A minibinder for a Crossiella winged helix-turn-helix regulator

We start with a helical minibinder of 94 residues, which lays its second and third helices against a winged helix-turn-helix transcriptional regulator from Crossiella. Every structure and outcome here is a computed prediction, untested by experiment.

The target: MADNDDGWPHMAEISRKLAGEWVVPVLAVLSKGPLRYTRLASRIRHAGPESGRPEGERVLHDRTLTNTLRSMEARGLVRRHEIDSSVPPVVVYELTDAARSLIATMRSIGK

The starting binder: MEEKVRKVREIVARHIKKFSKEGPDAESLVRAAKNLLSSILAALEQLEEGELTEKQVIKFFKFAVQAEIKAFGLEGYQKDFDELEKEVVEVIKE

Predicted structure:
């Protein structure tokens, strides 16, 4: 059924989209719905190994998370919504449909 | 808050049923609507937790609607999504 033998370009694309230590944890947490930045950061920091969190006691710094989110936005995996002009502004992140489809594909491989 | 969630689910379900009959665009319309349901339910949870205000949830949802329209190329259905948005926003304000 599947076109696995012809899937190498698709796999290369997946690998590039998932590059980065914290990309999978961000996908896992946002798969449950959009989150304001502070809540997203908190849930990633408290996530267990089921979210794909890097092994060991790696600390997630805010700079690392914001750089990861910027990269994921550039790759079309997340959308960033600056939803008001308060100081500091409130920003909400959510997965794109492309990211949701990527997650569905990855879950089917694990079966 | 449970009542708002119930009403929002009913509103989106009704629009999904209507969208499912739109011929070649049905799949995209239904996917967009399902994404919007997921988005608003998560935002309502954050409203209940005090992480977002009512105004912030409304503004987020309006942005999310336009983002889904653009992502799926559904600009021809702007009026249908405006209707869905208005109904959901009215529930949020109740």
């Amino acid at each position: 059924m599947a076109d696995n033998d012809d899937g190498w370009p698709h796999m290369a694309e997946i690998s590039r989209k998932l590059a980065g230590e914290w990309v999978v944890p961000v996908l896992a947490v946002l798969s449950k719905g959009p989150l304001r930045y502070t809540r997203l950061a908190s849930r990633i920091r408290h996530a267990g190994p089921e979210s794909g969190r890097p092994e060991g006691e790696r600390v997630l710094h805010d700079r690392t998370l914001t750089n990861t989110l910027r990269s994921m936005e550039a790759r079309g995996l997340v959308r960033r919504h600056e939803i008001d002009s308060s100081v500091p502004p409130v920003v909400v992140y959510e997965l794109t449909d492309a990211a949701r489809s990527l997650i569905a594909t990855m879950r089917s491989i694990g079966k | 808050m449970e009542e708002k969630v119930r009403k929002v689910r009913e509103i989106v379900a009704r629009h999904i049923k209507k969208f499912s009959k739109e011929g070649p665009d049905a799949e995209s319309l239904v996917r967009a609507a399902k994404n919007l349901l997921s988005s608003i339910l998560a935002a309502l949870e954050q409203l209940e937790e005090g992480e977002l205000t009512e105004k912030q949830v409304i503004k987020f949802f309006k942005f999310a609607v336009q983002a889904e329209i653009k992502a799926f190329g559904l600009e021809g259905y702007q009026k249908d999504f405006d209707e869905l948005e208005k109904e959901v926003v009215e529930v949020i304000k109740e």

The binder's second helix runs from the target's helical Asp97 and Arg100 to the target loop around Pro34, and the binder loop that follows meets target Arg36 and Arg39. The third helix covers the target strands bearing Arg79, His81, Val92 and Glu94. This is our first working design, and each round makes substitutions in the working design and is judged against it.

Round 1. We try N35D and Q46R, both in helix 2. Binder Asn35 hydrogen-bonds to target Asp97 and rests against Arg100, while binder Gln46 bonds to the target backbone at Pro34 and Arg36 and touches Leu35. The modelled interface deteriorates sharply, with no reliable placement of the binder. Each new charge may be repelled by a like charge on the target, though this pair cannot separate their effects.

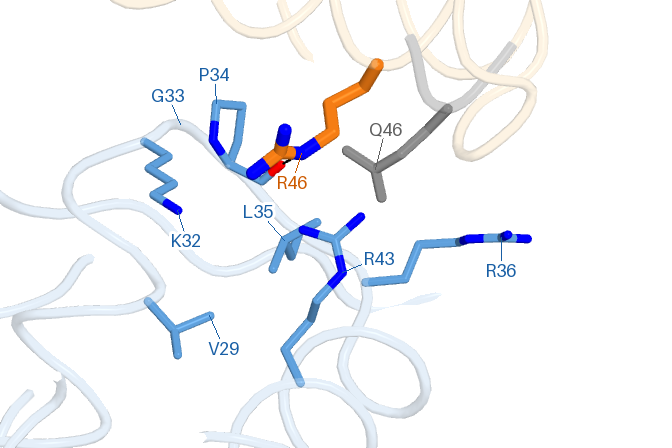
Q46R beside target Pro34, Leu35 and Arg36, with the old side chain in gray, the new one in orange and target residues in blue. Dashes in these pictures mark polar contacts in a single prediction; the description keeps to bonds found in a majority of the models.

Round 2. Next come S39M and E51D. Ser39, in helix 2, touches target Pro34 and hydrogen-bonds to target Glu94. Glu51, in the binder's loop, forms salt bridges with target Arg36 and Arg39 and a hydrogen bond with Thr38. The deterioration is large, and the docking becomes uncertain. Methionine may be too bulky, or aspartate too short to reach the arginines.

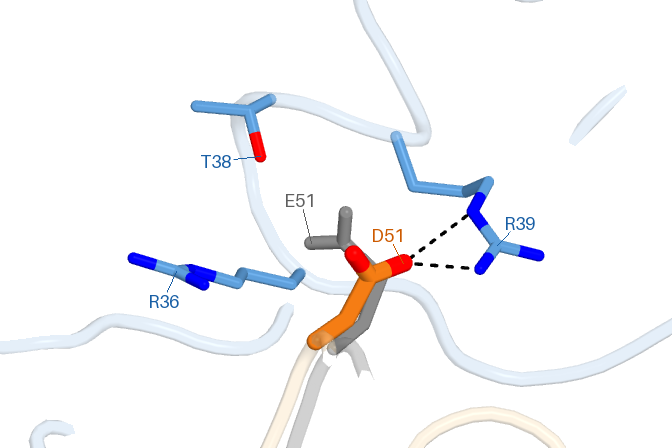
E51D with target Arg36, Thr38 and Arg39.

Round 3. Now N35D, at the asparagine facing target Asp97 and Arg100, is paired with A67S in helix 3, where alanine lies against target Arg79. The modelled interface deteriorates severely, leaving no trustworthy arrangement to inspect. Repulsion from Asp97 is plausible, but the serine could contribute too.

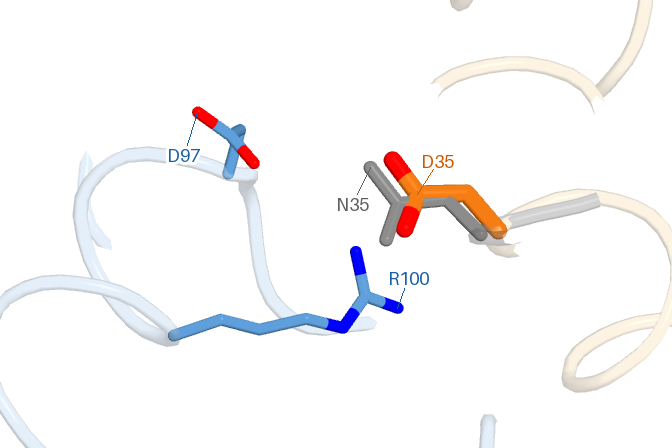
N35D with target Asp97 and Arg100.

Round 4. R31N and S38E both fall in helix 2. Binder Arg31 makes a salt bridge to target Asp97 and a hydrogen bond to Ser101, whereas binder Ser38 only grazes target Gly33, Pro34 and Arg100. We see a steep deterioration, and the binder finds no convincing position. Asparagine lacks arginine's reach and charge, and the longer glutamate might crowd its neighbours.

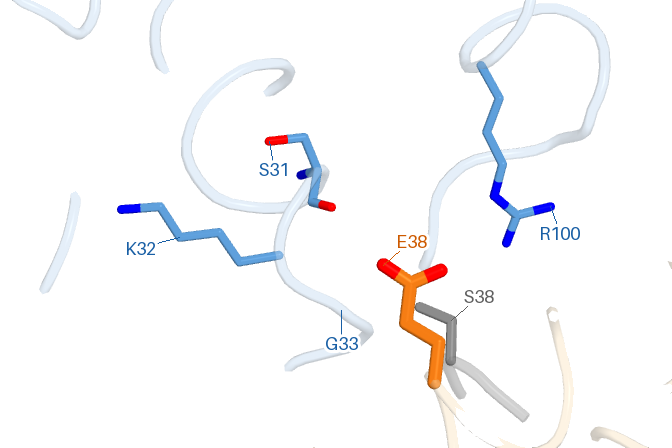
S38E with target Lys32, Gly33 and Arg100.

Round 5. E45V replaces a helix 2 glutamate that just brushes target Arg43. The modelled interface deteriorates. Valine makes no lasting contact, and binder Glu51 loses its hydrogen bond to target Thr38. The contacts explain little here, though valine, which branches close to the backbone, may suit the helix poorly.

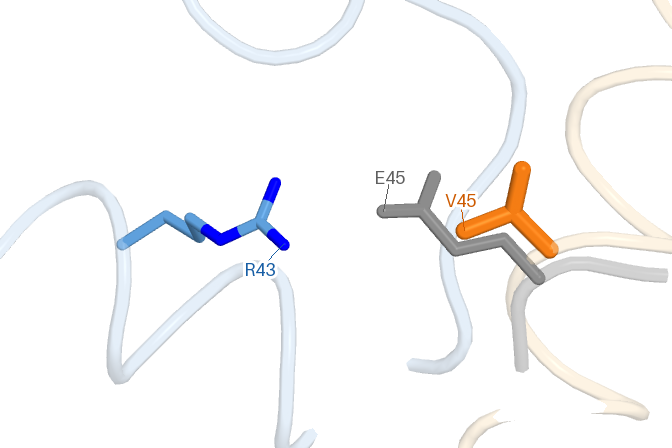
E45V with target Arg43.

Round 6. In helix 3, F63Q replaces a phenylalanine lying against target His81 and Ile83. The modelled interface improves greatly, and this becomes the working design. Gln63 still rests on His81, but now hydrogen-bonds to it and to the backbone of target Glu82. Binder Asn35 also gains a hydrogen bond to target Arg100. The amide probably satisfies polar groups on the strand that a phenyl ring could only cover.

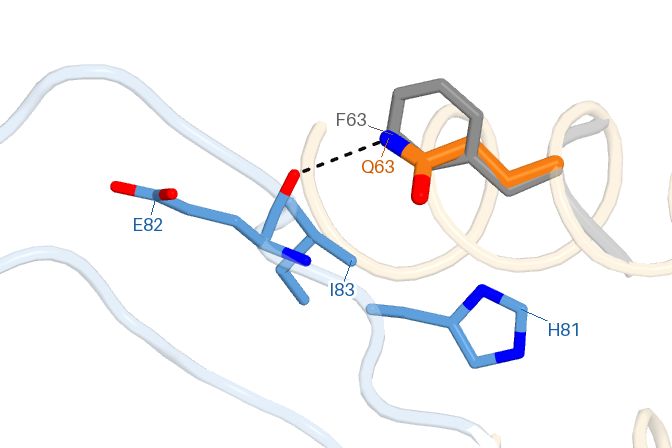
F63Q with target His81, Glu82 and Ile83.

Round 7. With Gln63 in place, we take N35D alone, changing an asparagine that now hydrogen-bonds to both target Asp97 and Arg100. The result is a large deterioration of the modelled interface. Asp35 forms a salt bridge with Arg100 but brings its negative charge close to Asp97, and binder Phe60 loses touch with target Glu94. Repulsion and lost hydrogen bonding seem to outweigh the bridge, which also fits rounds 1 and 3.

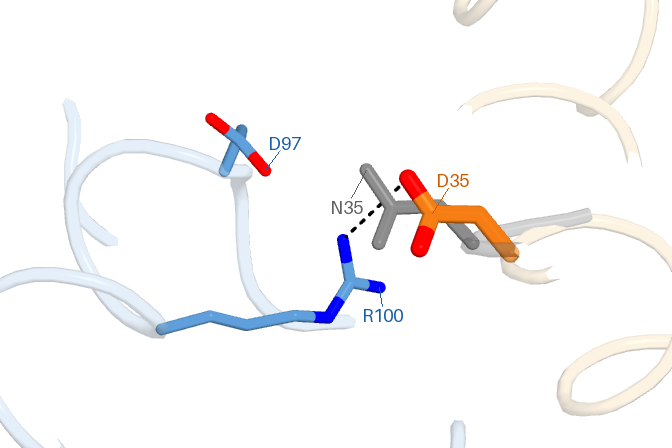
N35D beside target Asp97 and Arg100.

Round 8. S38D and S39V alter neighbours in helix 2. Ser38 skims target Gly33, Pro34 and Arg100, and Ser39 touches Pro34 while bonding to target Glu94. Here the modelled interface deteriorates. Asp38 gains a salt bridge with Arg100, as binder Asn35 loses its hydrogen bond to that arginine. Val39 still touches Pro34, but neither it nor binder Phe60 holds target Glu94. The new bridge apparently fails to repay these losses.

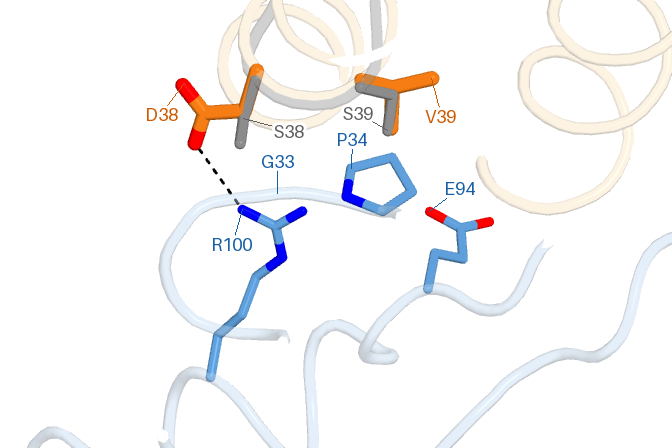
S38D and S39V with target Gly33, Pro34, Glu94 and Arg100.

Round 9. We combine Q46A with K93E. Binder Gln46 bonds to the target backbone at Pro34 and Arg36, while Lys93, in helix 4, has no stable partner on the target. The modelled interface deteriorates badly, and the binder cannot be placed with confidence. Losing the glutamine is the likelier cause, although the charge reversal cannot be excluded.

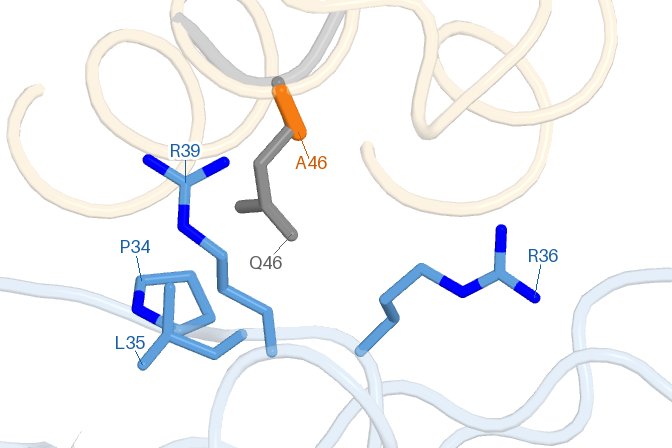
Q46A, overlaid on the earlier design's pose, with target Pro34, Leu35, Arg36 and Arg39.

Round 10. E48K reverses a charge in helix 2, at a glutamate with no persistent target contact. The modelled interface holds about level, so we keep the working design. Lysine finds no partner either. Binder Asn35 loses its bond to target Arg100, and binder Phe60 its contact with target Ile83, suggesting that these particular contacts are dispensable.

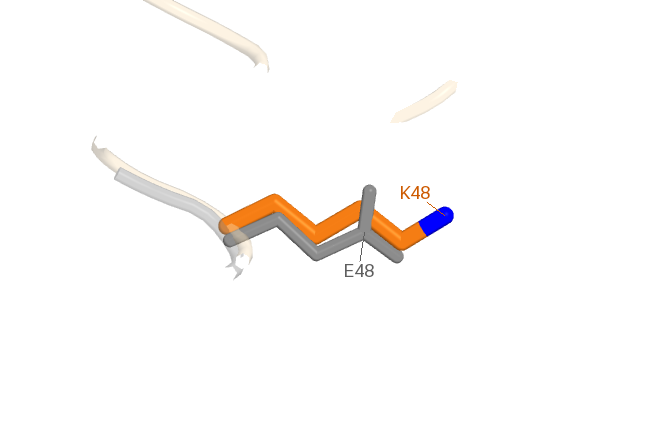
E48K, with no target residue close enough to draw.

Round 11. I92V trims a helix 4 isoleucine that does not engage the target. Little changes in the modelled interface, and the substitution is not kept. Valine likewise stays clear, presumably too distant to matter.

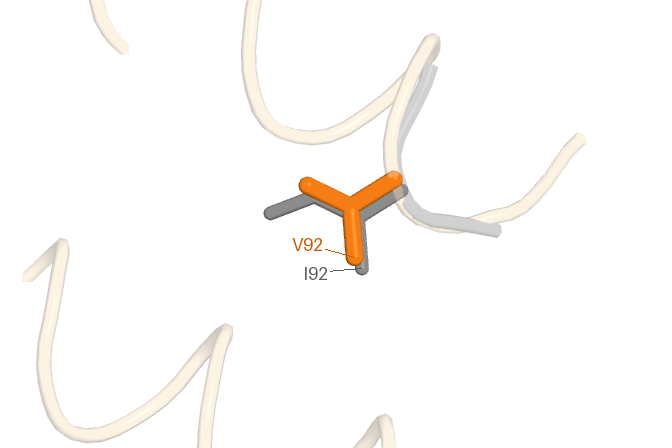
I92V, with no target residue within drawing range.

Round 12. F60E and A64L sit in helix 3. Binder Phe60 nestles among target Pro34, His81, Ile83, Val92 and Glu94, and binder Ala64 lightly touches the same His81 and Glu94. The modelled interface deteriorates drastically, with no dependable docking. Glutamate would put a charge on a largely nonpolar patch beside another acid, and leucine may not have room.

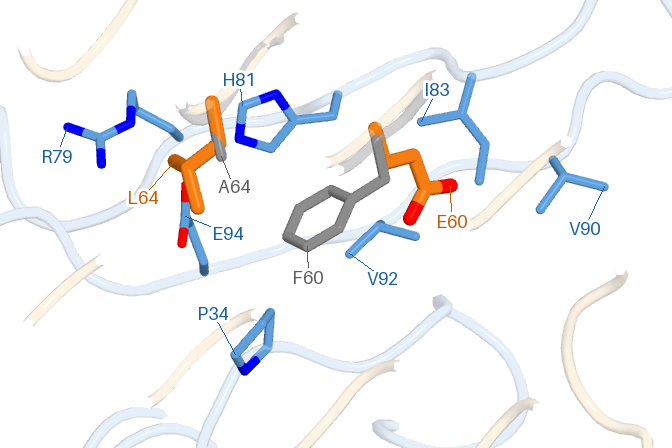
F60E and A64L, overlaid on the earlier design's pose, with target Pro34, His81, Ile83, Val92 and Glu94.

Round 13. E94Q changes the binder's own Glu94, its terminal residue, which has no regular contact with the target. The modelled interface is essentially unchanged, and the working design stays. Glutamine is equally unengaged, so this side chain's charge seems unimportant.

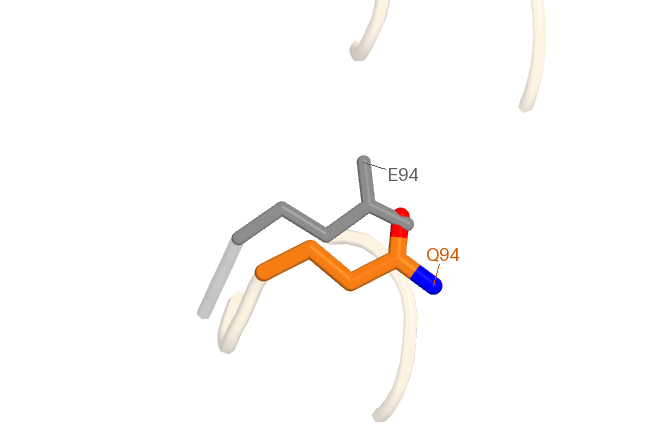
E94Q, with no target residue near enough to show.

Round 14. Consider R31K with F60S. Binder Arg31 holds target Asp97 and Ser101, and binder Phe60 covers the patch around target Pro34 and Val92. A large deterioration follows, and the binder's position becomes doubtful. Lysine keeps the charge while serine gives up the whole ring, so Phe60 is the stronger suspect, though neither substitution is tested alone.

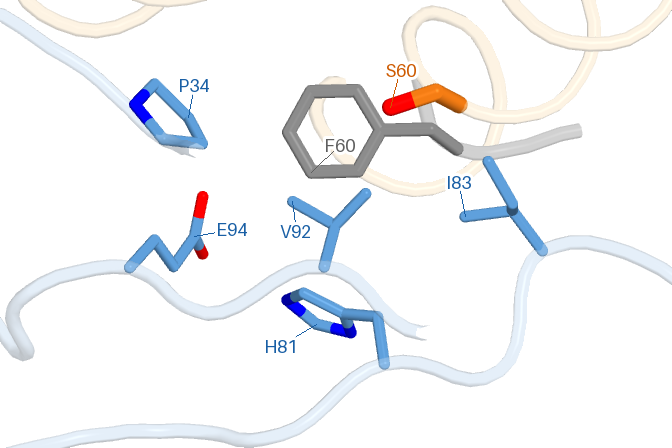
F60S with target Pro34, His81, Ile83, Val92 and Glu94.

Round 15. E45K returns to the helix 2 glutamate, which now grazes target Arg39 and Arg43. The modelled interface stays much the same, and we retain Glu45. Lysine makes no lasting contact. Since even a reversed charge is tolerated, the setback in round 5 more likely reflects valine's shape than the missing acid.

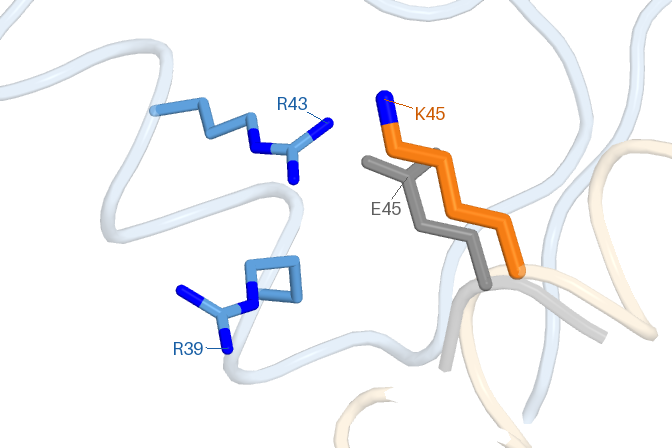
E45K with target Arg39 and Arg43.

Round 16. E48K and I92V now come together, at binder positions that both lack a steady partner. The modelled interface neither improves nor deteriorates appreciably, and the pair is dropped. The new side chains stay off the target, and the bond from binder Asn35 to target Arg100 again disappears at little apparent cost.

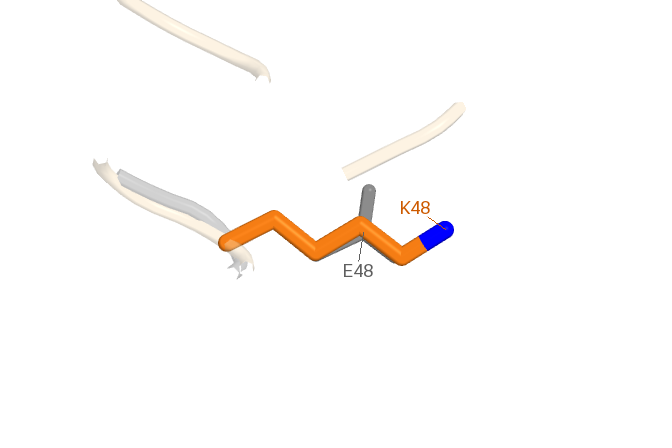
E48K, with no target residue near enough to appear.

Round 17. S38H and A42G lie a turn apart in helix 2. Ser38 skims target Gly33, Pro34 and Arg100, while Ala42 sits against Gly33 and Pro34. The modelled interface improves, and both substitutions enter the working design. His38 lies against Arg100, Gly42 only brushes the target loop, and binder Glu49 gains a salt bridge with target Arg43. Meanwhile binder Asn35 stops leaning on Arg100, and binder Gln46 loses its bonds to the target backbone. A larger residue beside a smaller one may let the helix resettle, but neither earns the credit alone.

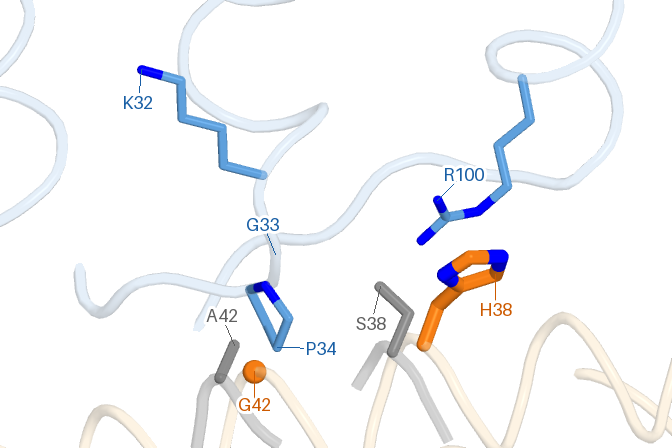
S38H and A42G with target Lys32, Gly33, Pro34 and Arg100.

The best design overall carries F63Q, S38H and A42G. Its interface is predicted with confidence and is greatly improved over the start.

The final binder: MEEKVRKVREIVARHIKKFSKEGPDAESLVRAAKNLLHSILGALEQLEEGELTEKQVIKFFKQAVQAEIKAFGLEGYQKDFDELEKEVVEVIKE

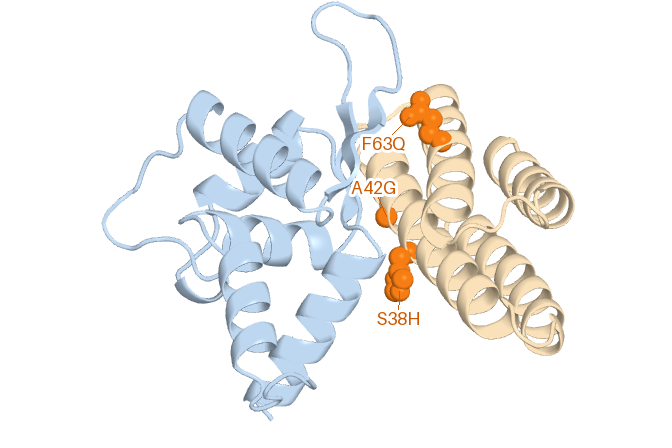
The whole final complex, with the target in pale blue, the binder in pale orange and side chains that differ from the start as orange spheres.

So what does this target want? On binder helix 3, the predictions favor glutamine at position 63, hydrogen-bonding to target His81 and the Glu82 backbone, which is the clearest single gain. Beside it they appear to favor a large nonpolar residue, Phe60, over target Pro34 and Val92, although that evidence comes from paired substitutions.

On helix 2, they favor a neutral hydrogen-bond donor, Asn35, facing target Asp97, and the combination of His38 against target Arg100 with Gly42 beside the target loop. The best design also keeps binder Arg31 paired with target Asp97, the small polar Ser39 bonded to target Glu94, Gln46 against target Leu35, and the acids Glu49 and Glu51 facing the target's arginines. None of these retained residues is tested alone.

Above all, the predictions argue against aspartate at binder position 35, even though it gains a salt bridge. They also disfavor valine at 45 and, less certainly, a small or charged residue at 60. The substitutions tried away from the interface, at binder positions 48, 92 and 94, offer no predicted benefit.